The binder covered a patch of loops and strands on a discoidin domain-containing protein from Streptomyces, a surface where aromatic rings and prolines lay among charged and polar side chains. All structures and changes in binding described here were predicted by computation, not measured.

Target sequence: MFLVVLALVAWLARAQLSELFTFAEDSAGDPKPLHPTQARASSQARSHGAQAAFDGFNNRYWAPAAPGSGTGQYLEAGFEHPVRLRKLLITSGSSAKPDEFLRQARPSEITVTLVSAQGERTTKDLHLDDTPGQQSFDVQGSDVTRVRLTVQAAYGARQDRRVAIAEVEFFGRQ

Starting minibinder, 84 residues: DEESYNFALAVDESRGVSLDDPDPDEGFGYMRLPKYFDEKGGRAKYEGYIVAEYDEETGKFYPELVDEEEAKRLEKEADERKRQ

Folding the sequences together gives this model.
């Protein structure tokens, strides 16, 4: 009887230590990738839909249907379960490759809107440099179910080009 | 890593591009498999890459898990082929 009780207490303590250890990792460790399960856009050009920005491929991109700067057009990720967002990485333009980067317009100003599980909204304005490859931003939210990126301005906007976003990556905790 | 491979297959299928139904105009592609964001170094770290090249003889993509060095080498070879 006494040894069985000690074994049960040790087994329960192991479970609580595992939960505490996971909490400590979540609070102190480097942010982990967050994988959206839903992708939406305000509009999309043929073959350049919202999913292309979240699929991990660096040679595909989202673009809105209309040419030009894309002001007001948005790209949105949804998470099946609320996440703790810490970092947002954006690869602007049609590609991370320098010889392809300038073939479309690139966002220069993006408003990020975070929507919580309770429906609360917060925003953060991002300024992007006109450079190929990833740019990282501190974008934090503790109970996020949706992240919207709204294009406010673009580099290289023309009537024969569309603003493009090649990749958006999310890092934090679930 | 079986979990990373299964994730890449699920993402590929969700795009409507199967491993047996390639788009040759895309040429070379790779999906980066993120591991964590290194806050000290200010960049993401990746555990590997799923690469796929179109094989004109079979009409299929053949996905392969490779490290970063191999992915960059394969990308350079594909880019050089495209210029020819």
């Amino acid at each position: 009887m006494f040894l069985v009780v000690l074994a049960l207490v040790a087994w329960l303590a192991r479970a609580q230590l595992s939960e505490l250890f996971t909490f400590a990792e979540d609070s102190a460790g480097d942010p982990k990738p967050l994988h959206p399960t839903q992708a939406r856009a305000s509009s999309q050009a043929r073959s350049h839909g919202a999913q292309a920005a979240f699929d991990g491929f660096n040679n595909r991109y989202w673009a809105p249907a209309a040419p030009g700067s894309g002001t007001g057009q948005y790209l949105e990720a949804g998470f099946e379960h609320p996440v703790r967002l810490r970092k947002l990485l954006i690869t602007s333009g049609s590609s991370a490759k320098p010889d392809e980067f300038l073939r479309q317009a690139r966002p220069s100003e993006i408003t990020v809107t975070l929507v919580s599980a309770q429906g609360e909204r917060t925003t953060k304005d991002l300024h992007l440099d006109d450079t190929p490859g990833q740019q990282s931003f501190d974008v934090q939210g503790s109970d996020v179910t949706r992240v919207r990126l709204t294009v406010q301005a673009a580099y290289g906007a023309r009537q024969d080009r569309r603003v493009a976003i090649a990749e958006v990556e999310f890092f934090g905790r679930q | 890593d079986e979990e990373s491979y299964n994730f890449a297959l699920a993402v590929d299928e969700s795009r409507g591009v199967s491993l047996d139904d390639p788009d040759p105009d895309e040429g070379f592609g790779y999906m980066r498999l993120p591991k964590y964001f290194d806050e000290k170094g200010g960049r993401a770290k990746y555990e590997g890459y799923i690469v796929a090249e179109y094989d004109e003889e079979t009409g299929k993509f053949y996905p392969e898990l490779v490290d970063e060095e191999e992915a960059k080498r394969l990308e350079k070879e594909a880019d050089e082929r495209k210029r020819q």

In the starting model, the binder's first strand ran across this patch. Its M31 lay against target G56 and F57, its R32 paired with target E167 and E169, and its P34 and F37 met target F171. The binder's second strand and second helix added further contacts. Each mutant was made from the best design so far, called the parent.

## Mutant 1: E39Y and A44Y

If the binder took on E39Y and A44Y, its engagement with the target was expected to be severely impaired. Binder loop residue E39 had rested against target P31 and K87, close to the like charge of D30, while A44, on the second strand, had met target F171. The mutant could not be placed reliably. Crowding by either tyrosine may have outweighed any relief from charge repulsion.

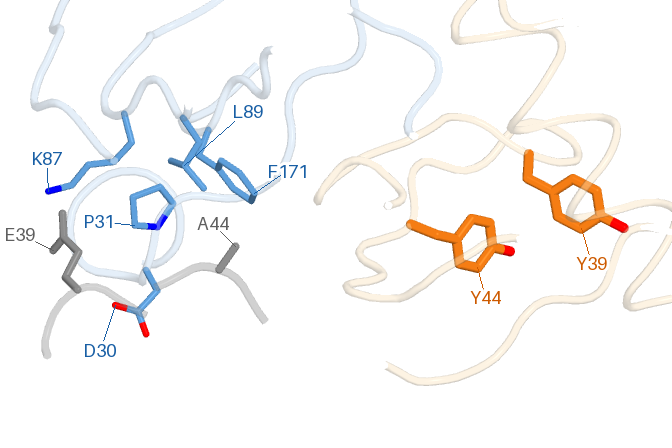
E39Y and A44Y laid onto the parent's pose near target D30, P31, K87 and F171, with old side chains gray, new ones orange and target residues blue. Dashes in these pictures mark polar contacts in a single prediction; a bond that most other predictions lack is treated as absent in the text.

## Mutant 2: M31F and D79Y

The thing to know about M31F with D79Y was that the pair weakened the predicted interaction. Binder M31 had fitted against target G56 and F57, and D79, on the second helix, had formed a salt bridge with target K97. No dependable pose emerged. A rigid ring may fit less well than flexible methionine, and tyrosine lacks aspartate's charge, so either change could have been responsible.

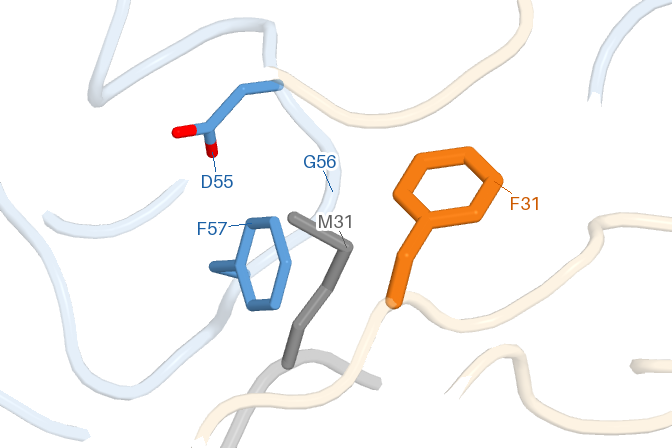
M31F beside target D55, G56 and F57.

## Mutant 3: V17W

The V17W mutant was compared with the parent, and its predicted binding was judged far worse. Valine, in a binder loop, had only grazed target R60; with tryptophan, the binder's position became uncertain. A light contact need not mean spare room, and the much larger ring probably did not fit.

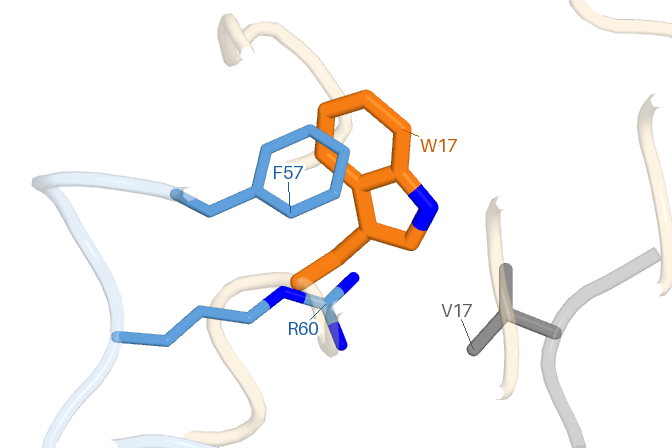
V17W laid onto the parent's pose near target F57 and R60.

## Mutant 4: F37Y

When introduced into the binder, F37Y had little effect on modelled binding. This first-strand position kept its backbone hydrogen bond with target P31 and its packing against P31, K87, L89, S136 and F171, although the pose shifted. The new hydroxyl bonded to target S136, perhaps only repaying the cost of leaving water. The starting design remained the parent.

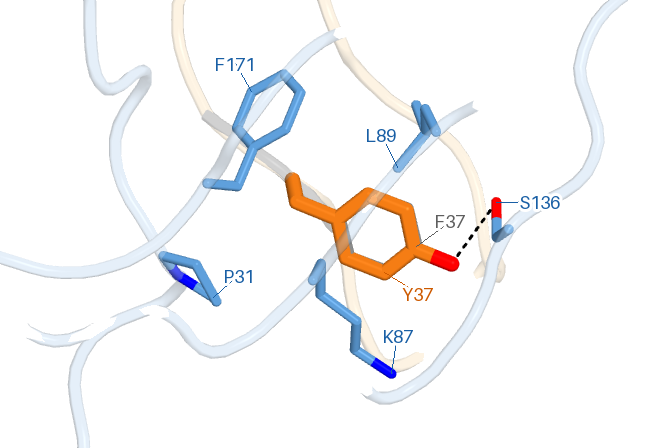
F37Y among target P31, K87, L89, S136 and F171.

## Mutant 5: P22L and Y30M

With P22L and Y30M in place, the binder's engagement was predicted to be enhanced. Binder loop residue P22 had made no lasting contact, whereas leucine leaned on target R60. On the first strand, Y30's packing against target N58 gave way to a hydrogen bond between the two backbones. Either gain may have offset the lost salt bridge between binder E26 and target R60. Both changes were carried forward.

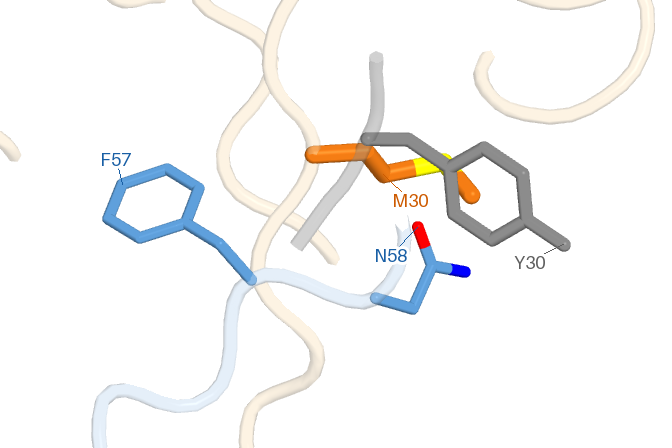
Y30M beside target F57 and N58.

## Mutant 6: K35E

The main point about K35E was that it greatly weakened the computed interaction. The first-strand lysine had merely brushed target K32 and P33, yet the mutant had no convincing pose. Those slight contacts did not explain the loss. One possibility is that the positive charge helped a generally acidic binder approach nearby target carboxylates.

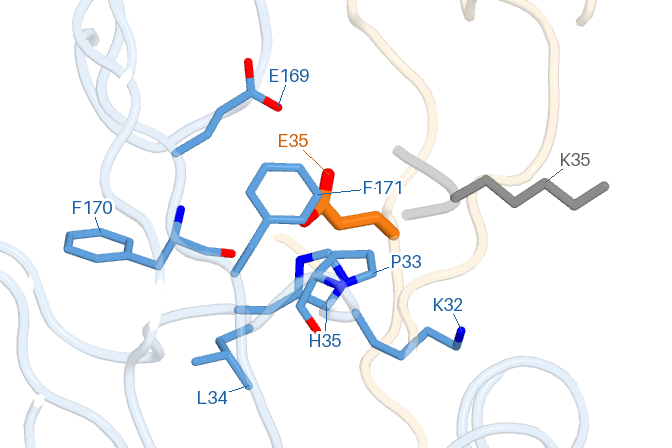
K35E laid onto the parent's pose near target K32, P33, H35, E169 and F171.

## Mutant 7: E13W

Set against the parent, the E13W mutant was judged about equivalent in predicted binding. Neither glutamate nor tryptophan at this first-helix position held a persistent contact with the target, so the added hydrophobic surface apparently had no partner. The change was not kept.

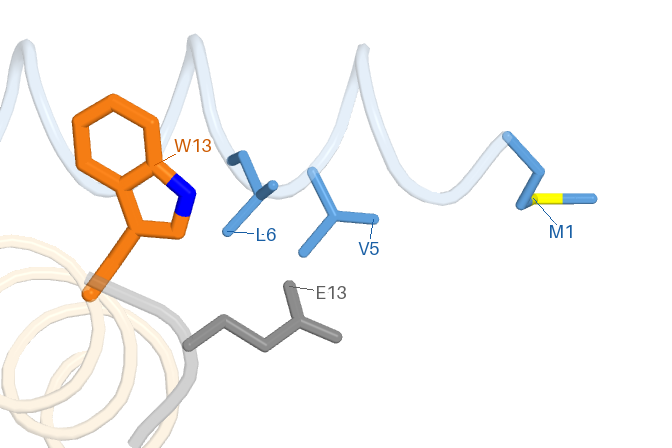
E13W with target M1, V5 and L6.

## Mutant 8: L22D and E75A

Introduced together, L22D and E75A impaired modelled binding. Binder L22 had lain against target R60, whereas aspartate only skimmed target S47. On the second helix, alanine gave up E75's packing and salt bridge with target K97. The pose moved, and binder V17 lost its contact with target D55. Both changes removed interactions, so neither could be singled out.

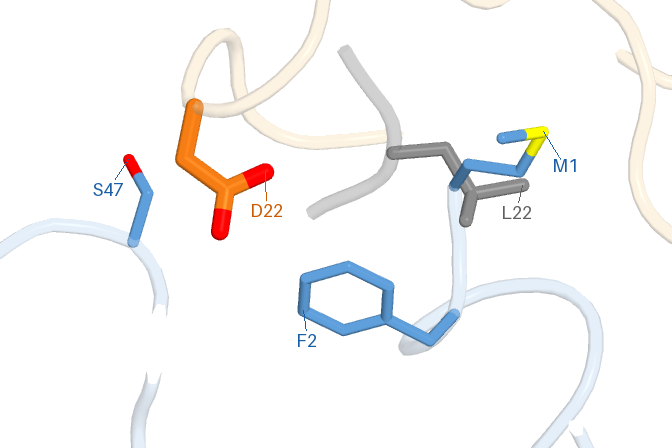
L22D near target M1, F2 and S47, with the parent laid onto the new pose.

## Mutant 9: A10T

If the binder took on A10T, its engagement was expected to be roughly preserved. The pose shifted, but neither alanine nor threonine on the first helix kept steady contact with the target. The parent stayed as it was.

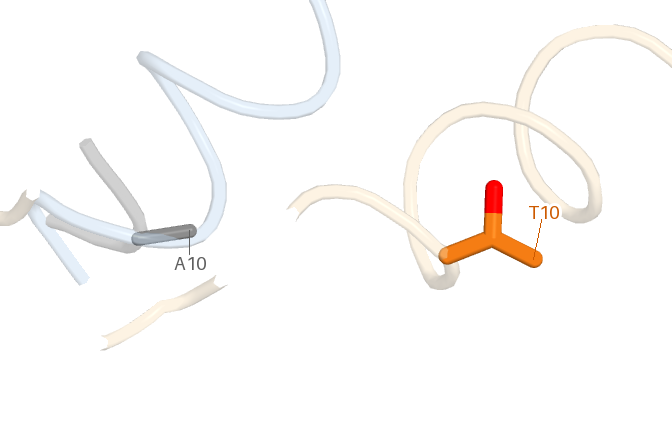
A10T, with the parent laid onto the new pose and no target residue close enough to draw.

## Mutant 10: G29Y

The thing to know about G29Y was that it strengthened the predicted interaction. Glycine on the first strand had scarcely reached target F57 and N59; tyrosine packed against both and against R60. The ring plausibly filled vacant space, and tyrosine also generally suits a strand better than glycine does. Binder M30 lost its backbone hydrogen bond with target N58, but this mutant still became the parent.

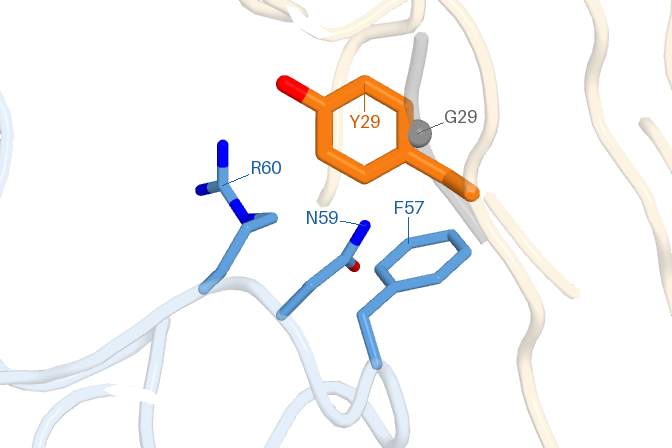
G29Y beside target F57, N59 and R60.

## Mutant 11: Y46I and E75K

The mutant carrying Y46I and E75K was weighed against the parent, and its computed binding was judged far worse. Binder Y46, on the second strand, had hydrogen-bonded to target Q134 and E169, which an isoleucine side chain cannot do. E75K replaced the acidic partner of target K97 with a like charge. No reliable pose remained, and lost bonds, repulsion or both may have been the cause.

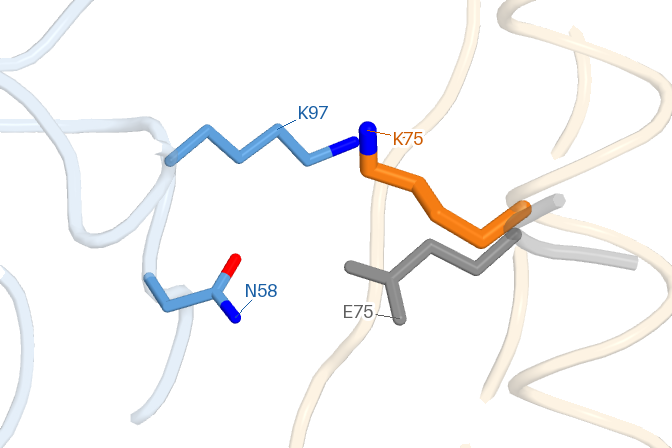
E75K laid onto the parent's pose near target N58 and K97.

## Mutant 12: K35P and Y46N

When introduced into the binder, K35P and Y46N sharply impaired predicted binding. Binder K35 had lightly touched target K32 and P33, and Y46 had bonded to target Q134 and E169; the mutant's contacts could not be trusted. Proline lacks a backbone NH and may have disturbed the first strand, while asparagine, though polar, may have been too short to replace tyrosine.

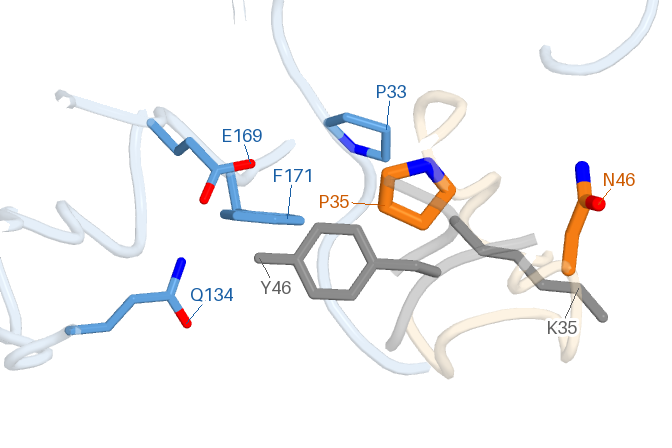
K35P and Y46N laid onto the parent's pose near target P33, Q134, E169 and F171.

## Mutant 13: R15F and F37Y

With R15F and F37Y, the binder's engagement was expected to stay about the same. On the first helix, R15F traded a backbone hydrogen bond to target Q51 for packing against target F54 and D55, possibly an even exchange. Binder Y37 kept the old ring's contacts and again bonded to target S136. Neither change was retained.

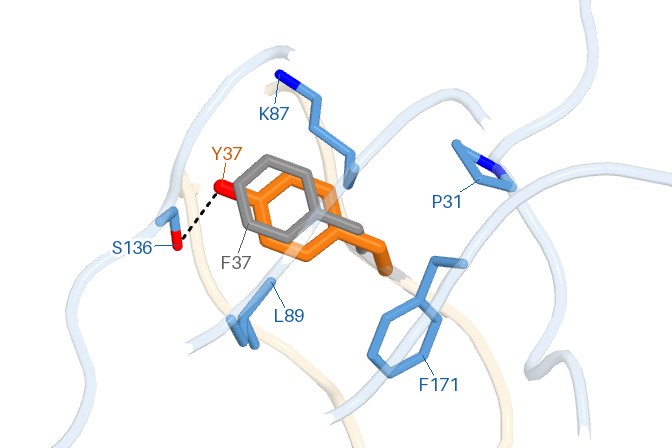
F37Y with target P31, K87, L89, S136 and F171.

## Mutant 14: D12I

What mattered about D12I was that it strengthened the modelled interaction. Aspartate on the first helix had made only glancing contact with target F57, whereas isoleucine settled against it. A nonpolar side chain probably suited that ring better than a carboxylate, which prefers to stay in water. D12I joined the parent.

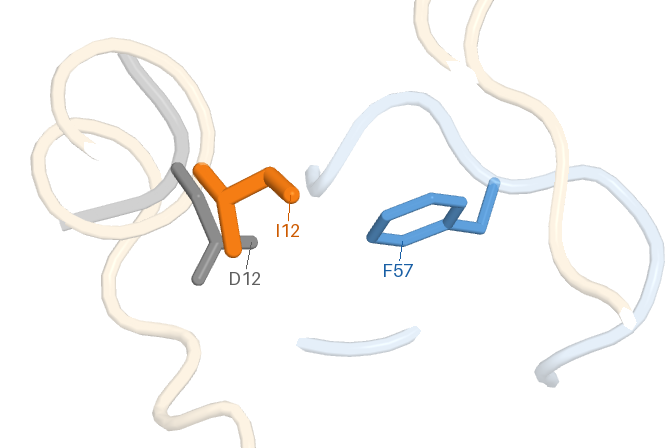
D12I beside target F57.

## Mutant 15: F37Y

F37Y was assessed against this new parent, and its predicted binding was judged about equivalent. The first-strand ring held the same packing and backbone bond, with the hydroxyl once more reaching target S136. An extra hydrogen bond again brought no clear advantage, and phenylalanine stayed.

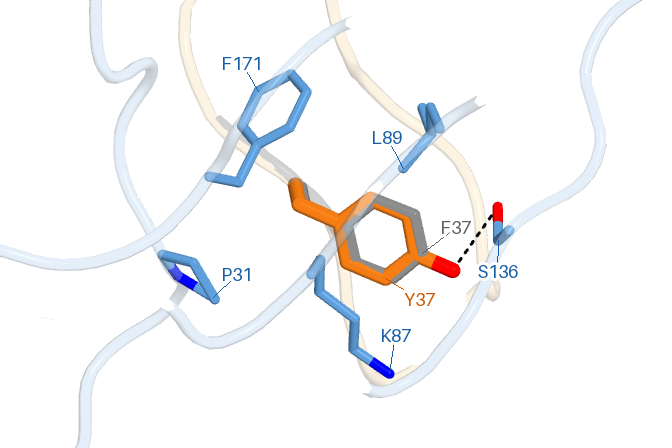
F37Y surrounded by target P31, K87, L89, S136 and F171.

## Mutant 16: G16Y

Placed in the binder, G16Y had no appreciable effect on computed binding. The loop glycine had just reached target Q51, and tyrosine lay against both T37 and Q51. Covering these polar residues may have earned little, or losing glycine's flexibility may have cancelled the gain. The change was left out.

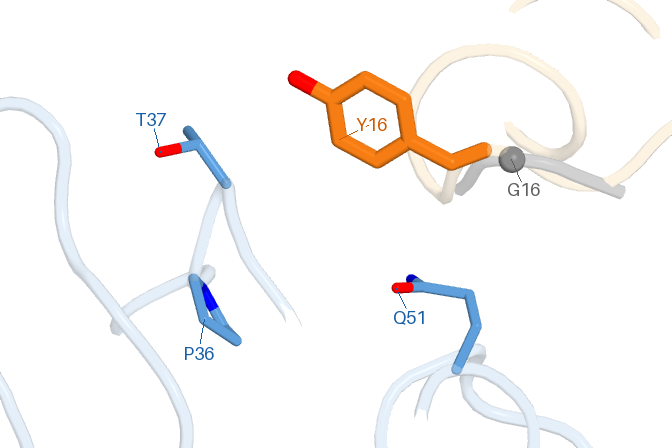
G16Y near target P36, T37 and Q51.

## The best design and what the target favored

Mutant 14 was the best overall. It carried D12I, P22L, G29Y and Y30M, and its predicted binding was far better than the starting design's, with a confidently modelled interface.

Final sequence: DEESYNFALAVIESRGVSLDDLDPDEGFYMMRLPKYFDEKGGRAKYEGYIVAEYDEETGKFYPELVDEEEAKRLEKEADERKRQ

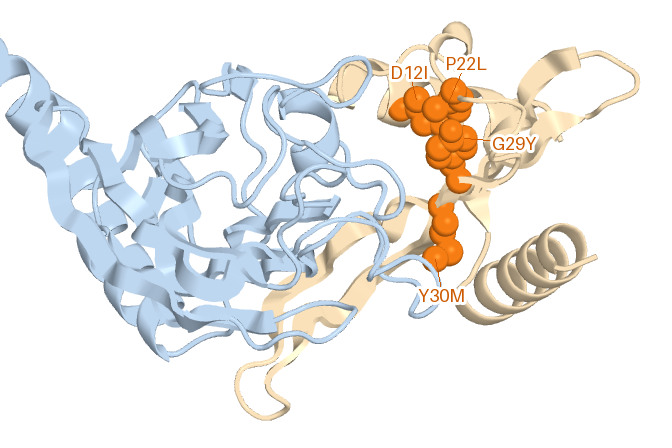
The whole final complex, with the target pale blue, the binder pale orange and side chains that differ from the start as orange spheres.

The predictions favored hydrophobic cover around target F57, supplied by binder I12, V17, Y29 and M31. The clearest evidence was for an aliphatic side chain at 12 and an aromatic one at 29, each tested alone. Binder L22 and M30 were favored as a pair, although neither held a steady contact in the final model.

Around target F171, the models placed binder P34, a small A44 and a ring at 37, where phenylalanine and tyrosine served equally. Polar partners completed the interface: binder R32 with target E167, Y46 with target Q134 and E169, acidic E75 and D79 beside target K97, and K82 with target E100.

The predictions argued directly against tryptophan at binder position 17 and glutamate at 35. More tentatively, because these changes came in pairs, they disfavored large rings at 31, 39 and 44, aspartate at 22, proline at 35, and removing Y46 or the acids facing target K97.